The starting design is a 125-residue nanobody that sits with all three CDR loops against a β-sheet face of the cold shock-like protein CspA from Alphaproteobacteria.

Target sequence: MTTGTVKWFNRVKGYGFLKPDGSDDDVFVHISAVEKAGLRSLLDGQKVSFETIKGEDGRVSAEDLKVEDDASKVEDDASSETPAKDEKAPESKDEEVKEDSEEESKE

Starting nanobody: QVQLVESGGGSVQAGGSLRLSCAASGNTFSLVEVGWFRQGPGKEREGVASIDRYVGDTYYTDSVKGRFTISQDNAKNTIYLQMNSLKPEDTAMYFCAGARRPQDYEIRPEDYSYWGRGTQVTVSS

All structures and binding outcomes here are computed, not measured. Numbering runs sequentially along each chain and follows no antibody scheme.

The target presents an aromatic patch made of Trp8, Tyr15, Phe17 and Phe28, flanked by Lys13 and Arg59. From the nanobody's CDR1, Phe29, Ser30 and Val32 gather around target Phe17. In CDR2, Tyr54 lies across the patch, Asp52 hydrogen-bonds to target Tyr15, and Asp57 forms a salt bridge with target Lys13. In CDR3, Arg101 and Pro102 rest against target Trp8. Each variant is made from and compared with the best design so far, which I'll call the template.

On the first prediction, Pro102Arg in CDR3 would make binding much weaker. The proline nestles against target Trp8, Asn10 and Lys13, whereas the arginine variant has no reliable placement. A compact, rigid ring has become a long cation beside a target lysine, so lost shape and charge repulsion may both contribute.

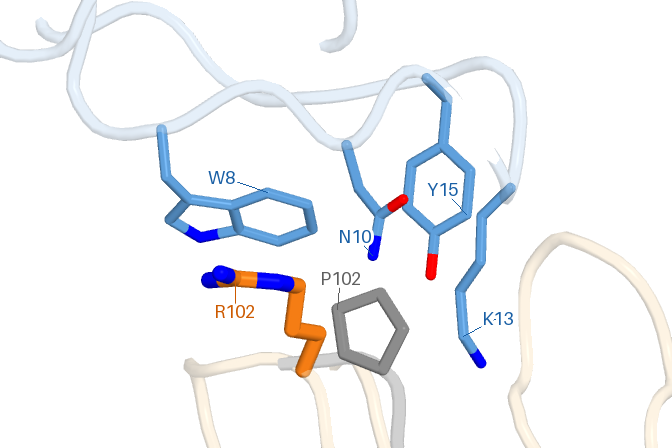
Pro102Arg near target Trp8, Asn10, Lys13 and Tyr15, with the old side chain in gray, the new one in orange and target residues in blue. Throughout, dashed lines are the polar contacts of just the one model drawn; the text counts only contacts that most of the models share.

Arg101Met, next door, appears in the model to impair binding severely. Arg101 lies against target Trp8, and with methionine the nanobody's position becomes uncertain. Arginine's flat, charged head can stack on an indole ring, which may be why a merely hydrophobic replacement falls short.

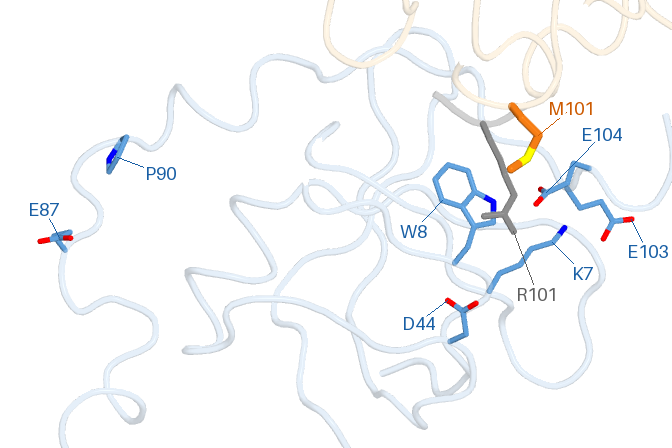
Arg101Met, shown with target residues including Lys7, Trp8 and Asp44.

Asp57Leu in CDR2 together with Tyr114Asn in CDR3 is predicted to reduce affinity relative to the template. Leucine gives up the salt bridge to target Lys13 and finds no lasting contact of its own. Binder Asp52 pairs with that lysine instead, apparently without making up the difference. Position 114 has no consistent target contact either way, so I suspect the lost bridge, though the pair doesn't isolate it.

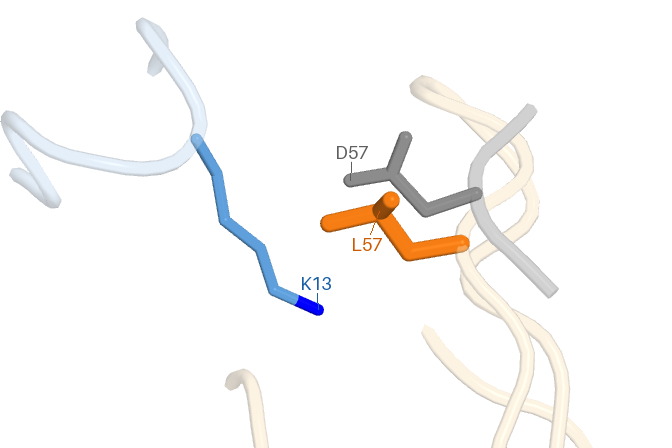
Asp57Leu beside target Lys13.

Going by the prediction, Pro102Glu would make binding much weaker. An acid near target Lys13 looks reasonable on paper, but no dependable pose emerges. With both charges faring badly here, the likelier explanation is the loss of proline itself, with its fit against target Trp8 and Asn10 and its restraint on the loop.

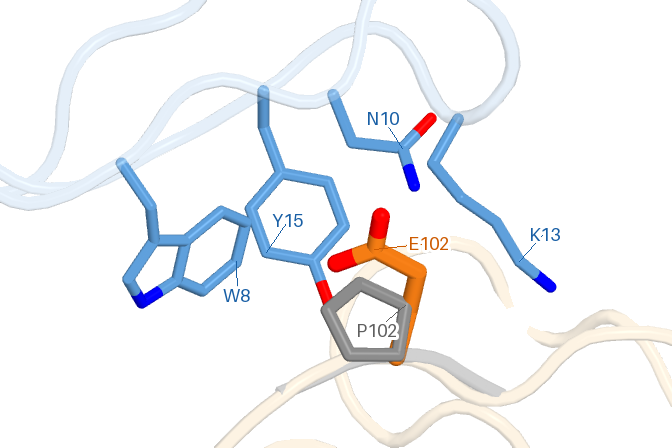
Pro102Glu laid onto the earlier design's pose, with target Trp8, Asn10, Lys13 and Tyr15.

Phe29Val in CDR1 appears to impair modelled binding. The phenyl ring contacts target Phe17 and Arg59, while valine only grazes target Asp26. The nanobody shifts, so that its Ser30 leaves target Phe17 and its Pro102 picks up target Tyr15. Valine is probably too short to fill the ring's place.

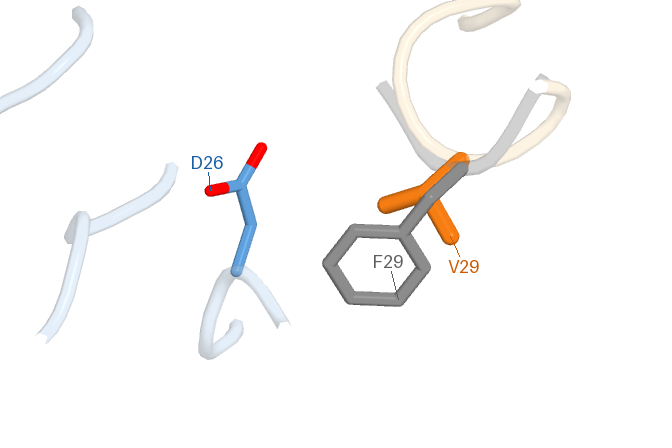
Phe29Val near target Asp26, with the old binder laid onto the new pose.

Ser30Arg, compared with the template, is predicted to reduce affinity sharply. The small CDR1 serine sits against target Phe17, and the arginine version cannot be placed with confidence. Crowding at the aromatic patch is a plausible cause.

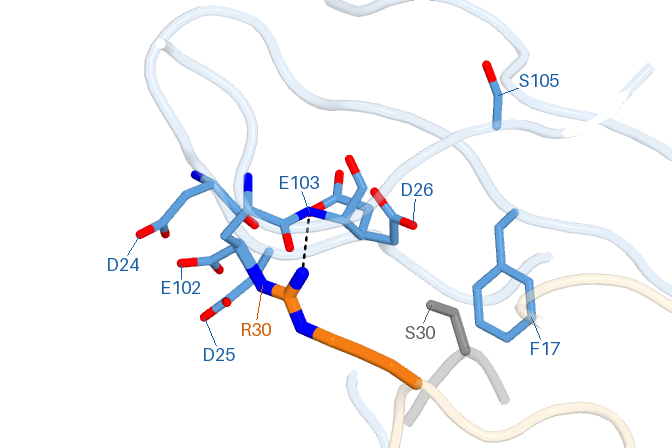
Ser30Arg, shown with target residues including Phe17, Asp24, Asp25 and Asp26.

As computed, Val55Asn in CDR2 plus Arg101Gln in CDR3 would make binding weaker. In the template, Val55 touches target Lys13 and Tyr15, and Arg101 covers target Trp8. The variant has no trustworthy pose to compare. Making the valine polar or removing the cation from the tryptophan could each be responsible.

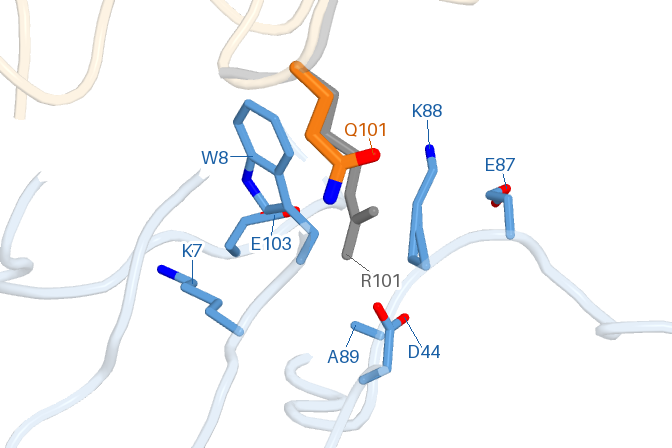
Arg101Gln laid onto the earlier design's pose, with target residues including Lys7, Trp8 and Asp44.

Arg53Leu in CDR2 with Ser113Asp in CDR3 appears to impair predicted binding. Arg53 sits near target Arg59, so removing its charge might have relieved repulsion, and Ser113 has no persistent target contact. The variant's placement is uncertain, and the contacts don't explain the result. The starting design is still the template.

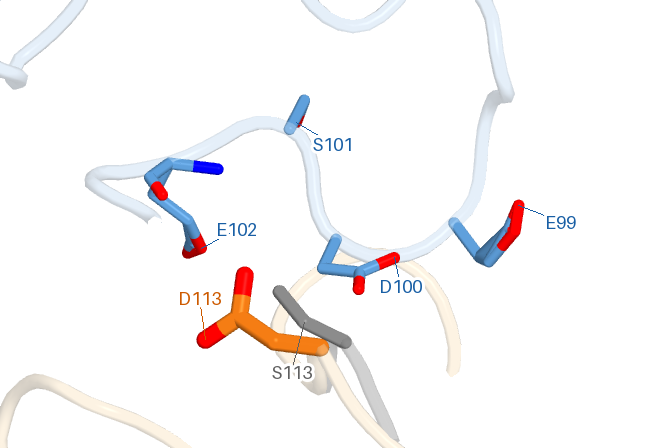
Ser113Asp laid onto the earlier design's pose, with target Glu99, Asp100, Ser101 and Glu102.

Val32Ala in CDR1 is predicted to enhance affinity. Valine touches target Trp8, Tyr15 and Phe17, and alanine keeps Trp8 and Tyr15. The nanobody resettles, with its Phe29 now also reaching target Asp26. My reading is that a lone methyl group lets the loops seat more comfortably on the rings, even at the cost of a contact. This variant becomes the template.

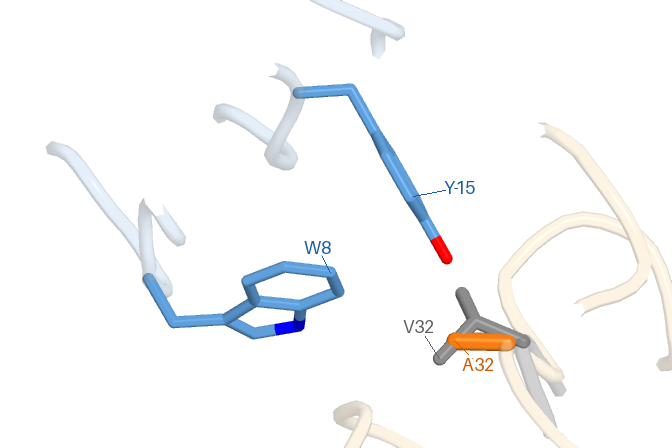
Val32Ala with target Trp8 and Tyr15, the old binder laid onto the new pose.

On this prediction, Asp52Asn in CDR2 would make binding far weaker. The aspartate both touches and hydrogen-bonds to target Tyr15, and the amide version finds no convincing pose. The two side chains are nearly the same size, which points to the carboxylate, a better acceptor for a tyrosine hydroxyl and a countercharge for nearby target Lys13.

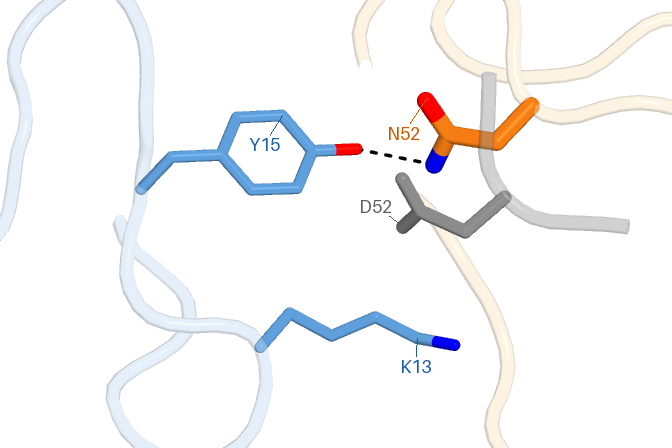
Asp52Asn beside target Lys13 and Tyr15.

Asp57Pro appears to impair computed binding badly. In this template the aspartate pairs with target Lys13 and touches target Glu107, while the proline variant's contacts can't be assigned reliably. Like the earlier leucine, proline removes the charge, and it may also distort the CDR2 backbone.

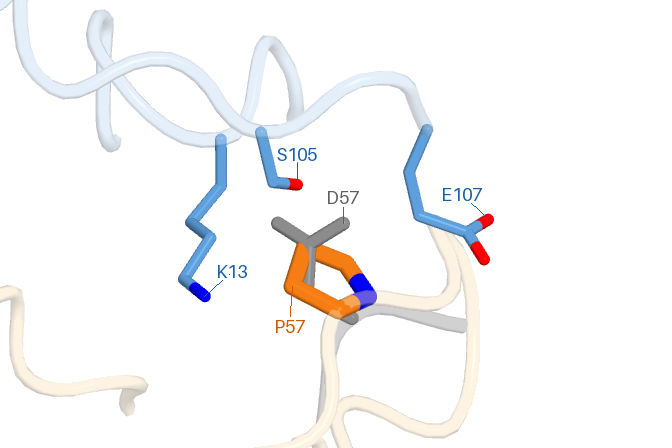
Asp57Pro laid onto the earlier design's pose, with target Lys13, Ser105 and Glu107.

Arg100Gly in CDR3 is predicted to leave affinity about where it is. This position hydrogen-bonds to target Trp8 through its backbone, and glycine does the same. The arginine side chain therefore seems to add little on balance. The mutation is not carried forward.

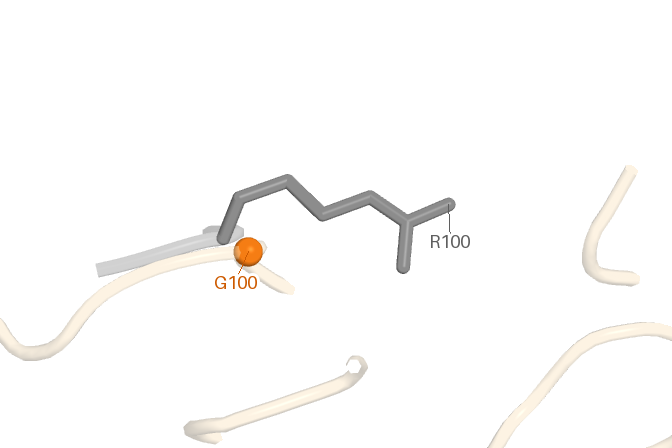
Arg100Gly, with no target residue close enough to be drawn.

By the model's account, Arg100Glu would make binding stronger. The backbone bond to target Trp8 survives, the pose adjusts, and the glutamate forms a salt bridge with target Lys7. Since simply removing the arginine side chain changes little, the gain probably comes from the new charge pair. Arg100Glu joins Val32Ala in the template.

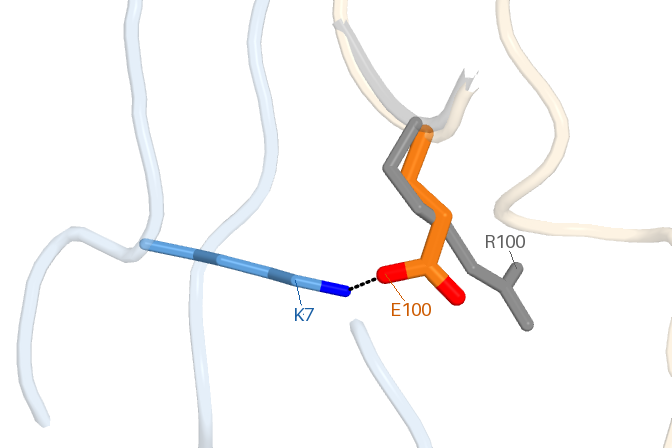
Arg100Glu beside target Lys7.

Phe29Leu appears to impair binding in the prediction. Where phenylalanine lies against target Phe17 and Arg59, leucine just brushes Phe17, and binder Ser30 loses the hydrogen bond it makes to target Asp26 in this template. Taken with valine, this suggests the site needs the reach and flat face of an aromatic ring.

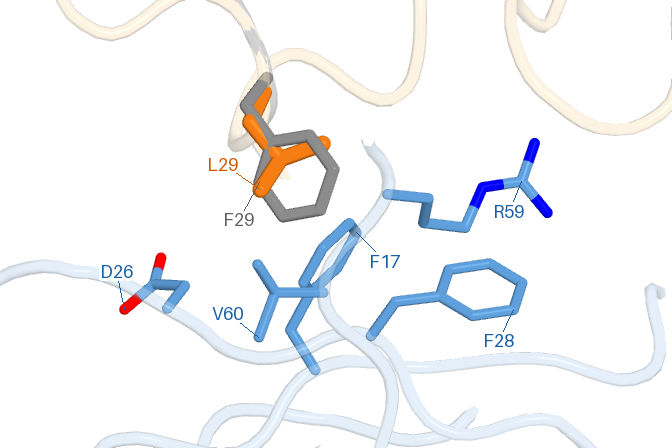
Phe29Leu among target Phe17, Asp26, Phe28, Arg59 and Val60.

Ser30Gly in CDR1 combined with Val55Thr in CDR2 is predicted to enhance affinity over the template. Glycine gives up the hydrogen bond to target Asp26 and only skims that residue and Phe17. Threonine, branched like valine, keeps the contacts with target Lys13 and Tyr15. These contacts don't account for the gain, and neither mutation is tested alone. Both are carried forward.

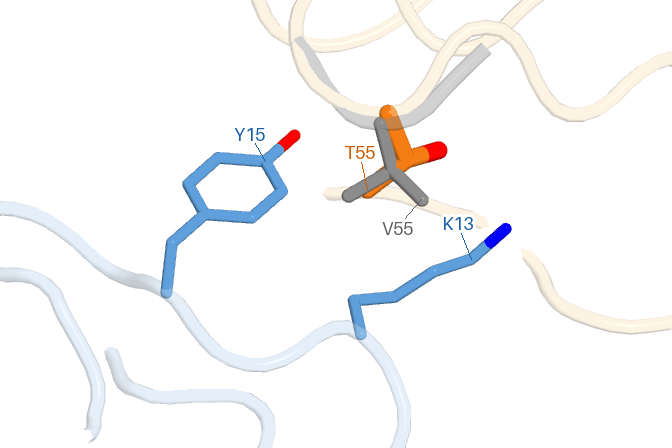
Val55Thr against target Lys13 and Tyr15.

As modelled, Asp52Trp would make binding much weaker. The small acid bonded to target Tyr15 becomes a bulky indole, and the nanobody no longer has a well-defined position. As with asparagine, the missing carboxylate is a likely cause, perhaps compounded here by crowding. The template keeps Asp52.

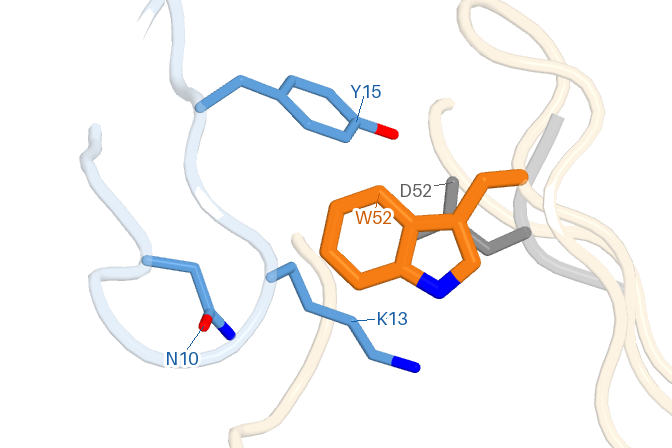
Asp52Trp near target Asn10, Lys13 and Tyr15.

The best design overall carries Ser30Gly, Val32Ala, Val55Thr and Arg100Glu. It is predicted to bind far better than the starting nanobody, although confidence in its modelled interface is only moderate.

Final nanobody: QVQLVESGGGSVQAGGSLRLSCAASGNTFGLAEVGWFRQGPGKEREGVASIDRYTGDTYYTDSVKGRFTISQDNAKNTIYLQMNSLKPEDTAMYFCAGAERPQDYEIRPEDYSYWGRGTQVTVSS

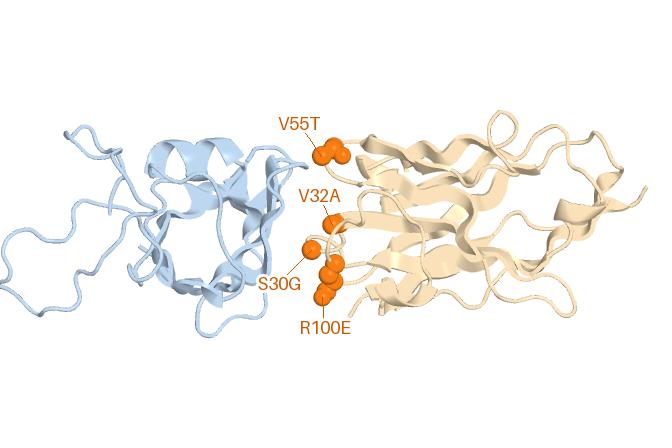
The whole final complex, with the target in pale blue, the binder in pale orange and the side chains that differ from the start as orange spheres.

For this target, the predictions favor a binder that covers the aromatic patch and pairs acids with the lysines at its rim. They favor an aromatic ring at binder position 29, where phenylalanine ends up against target Phe17, Asp26, Phe28 and Arg59. Binder Tyr54 covers much of the same patch, though it is never mutated. Around target Trp8, the preferred binder residues are a small Ala32, a rigid Pro102 and Arg101, which in the final model also bonds to the backbone of target Lys7 and pairs with target Asp44. The favored acids are Asp52 for target Tyr15, Asp57 for target Lys13 and Glu100 for target Lys7. Binder Gly30 and Thr55 are supported only as a pair.

The same predictions argue against smaller aliphatic side chains at binder position 29, a long cation at 30, a charge of either sign at 102, and giving up Arg101 or the carboxylates at 52 and 57.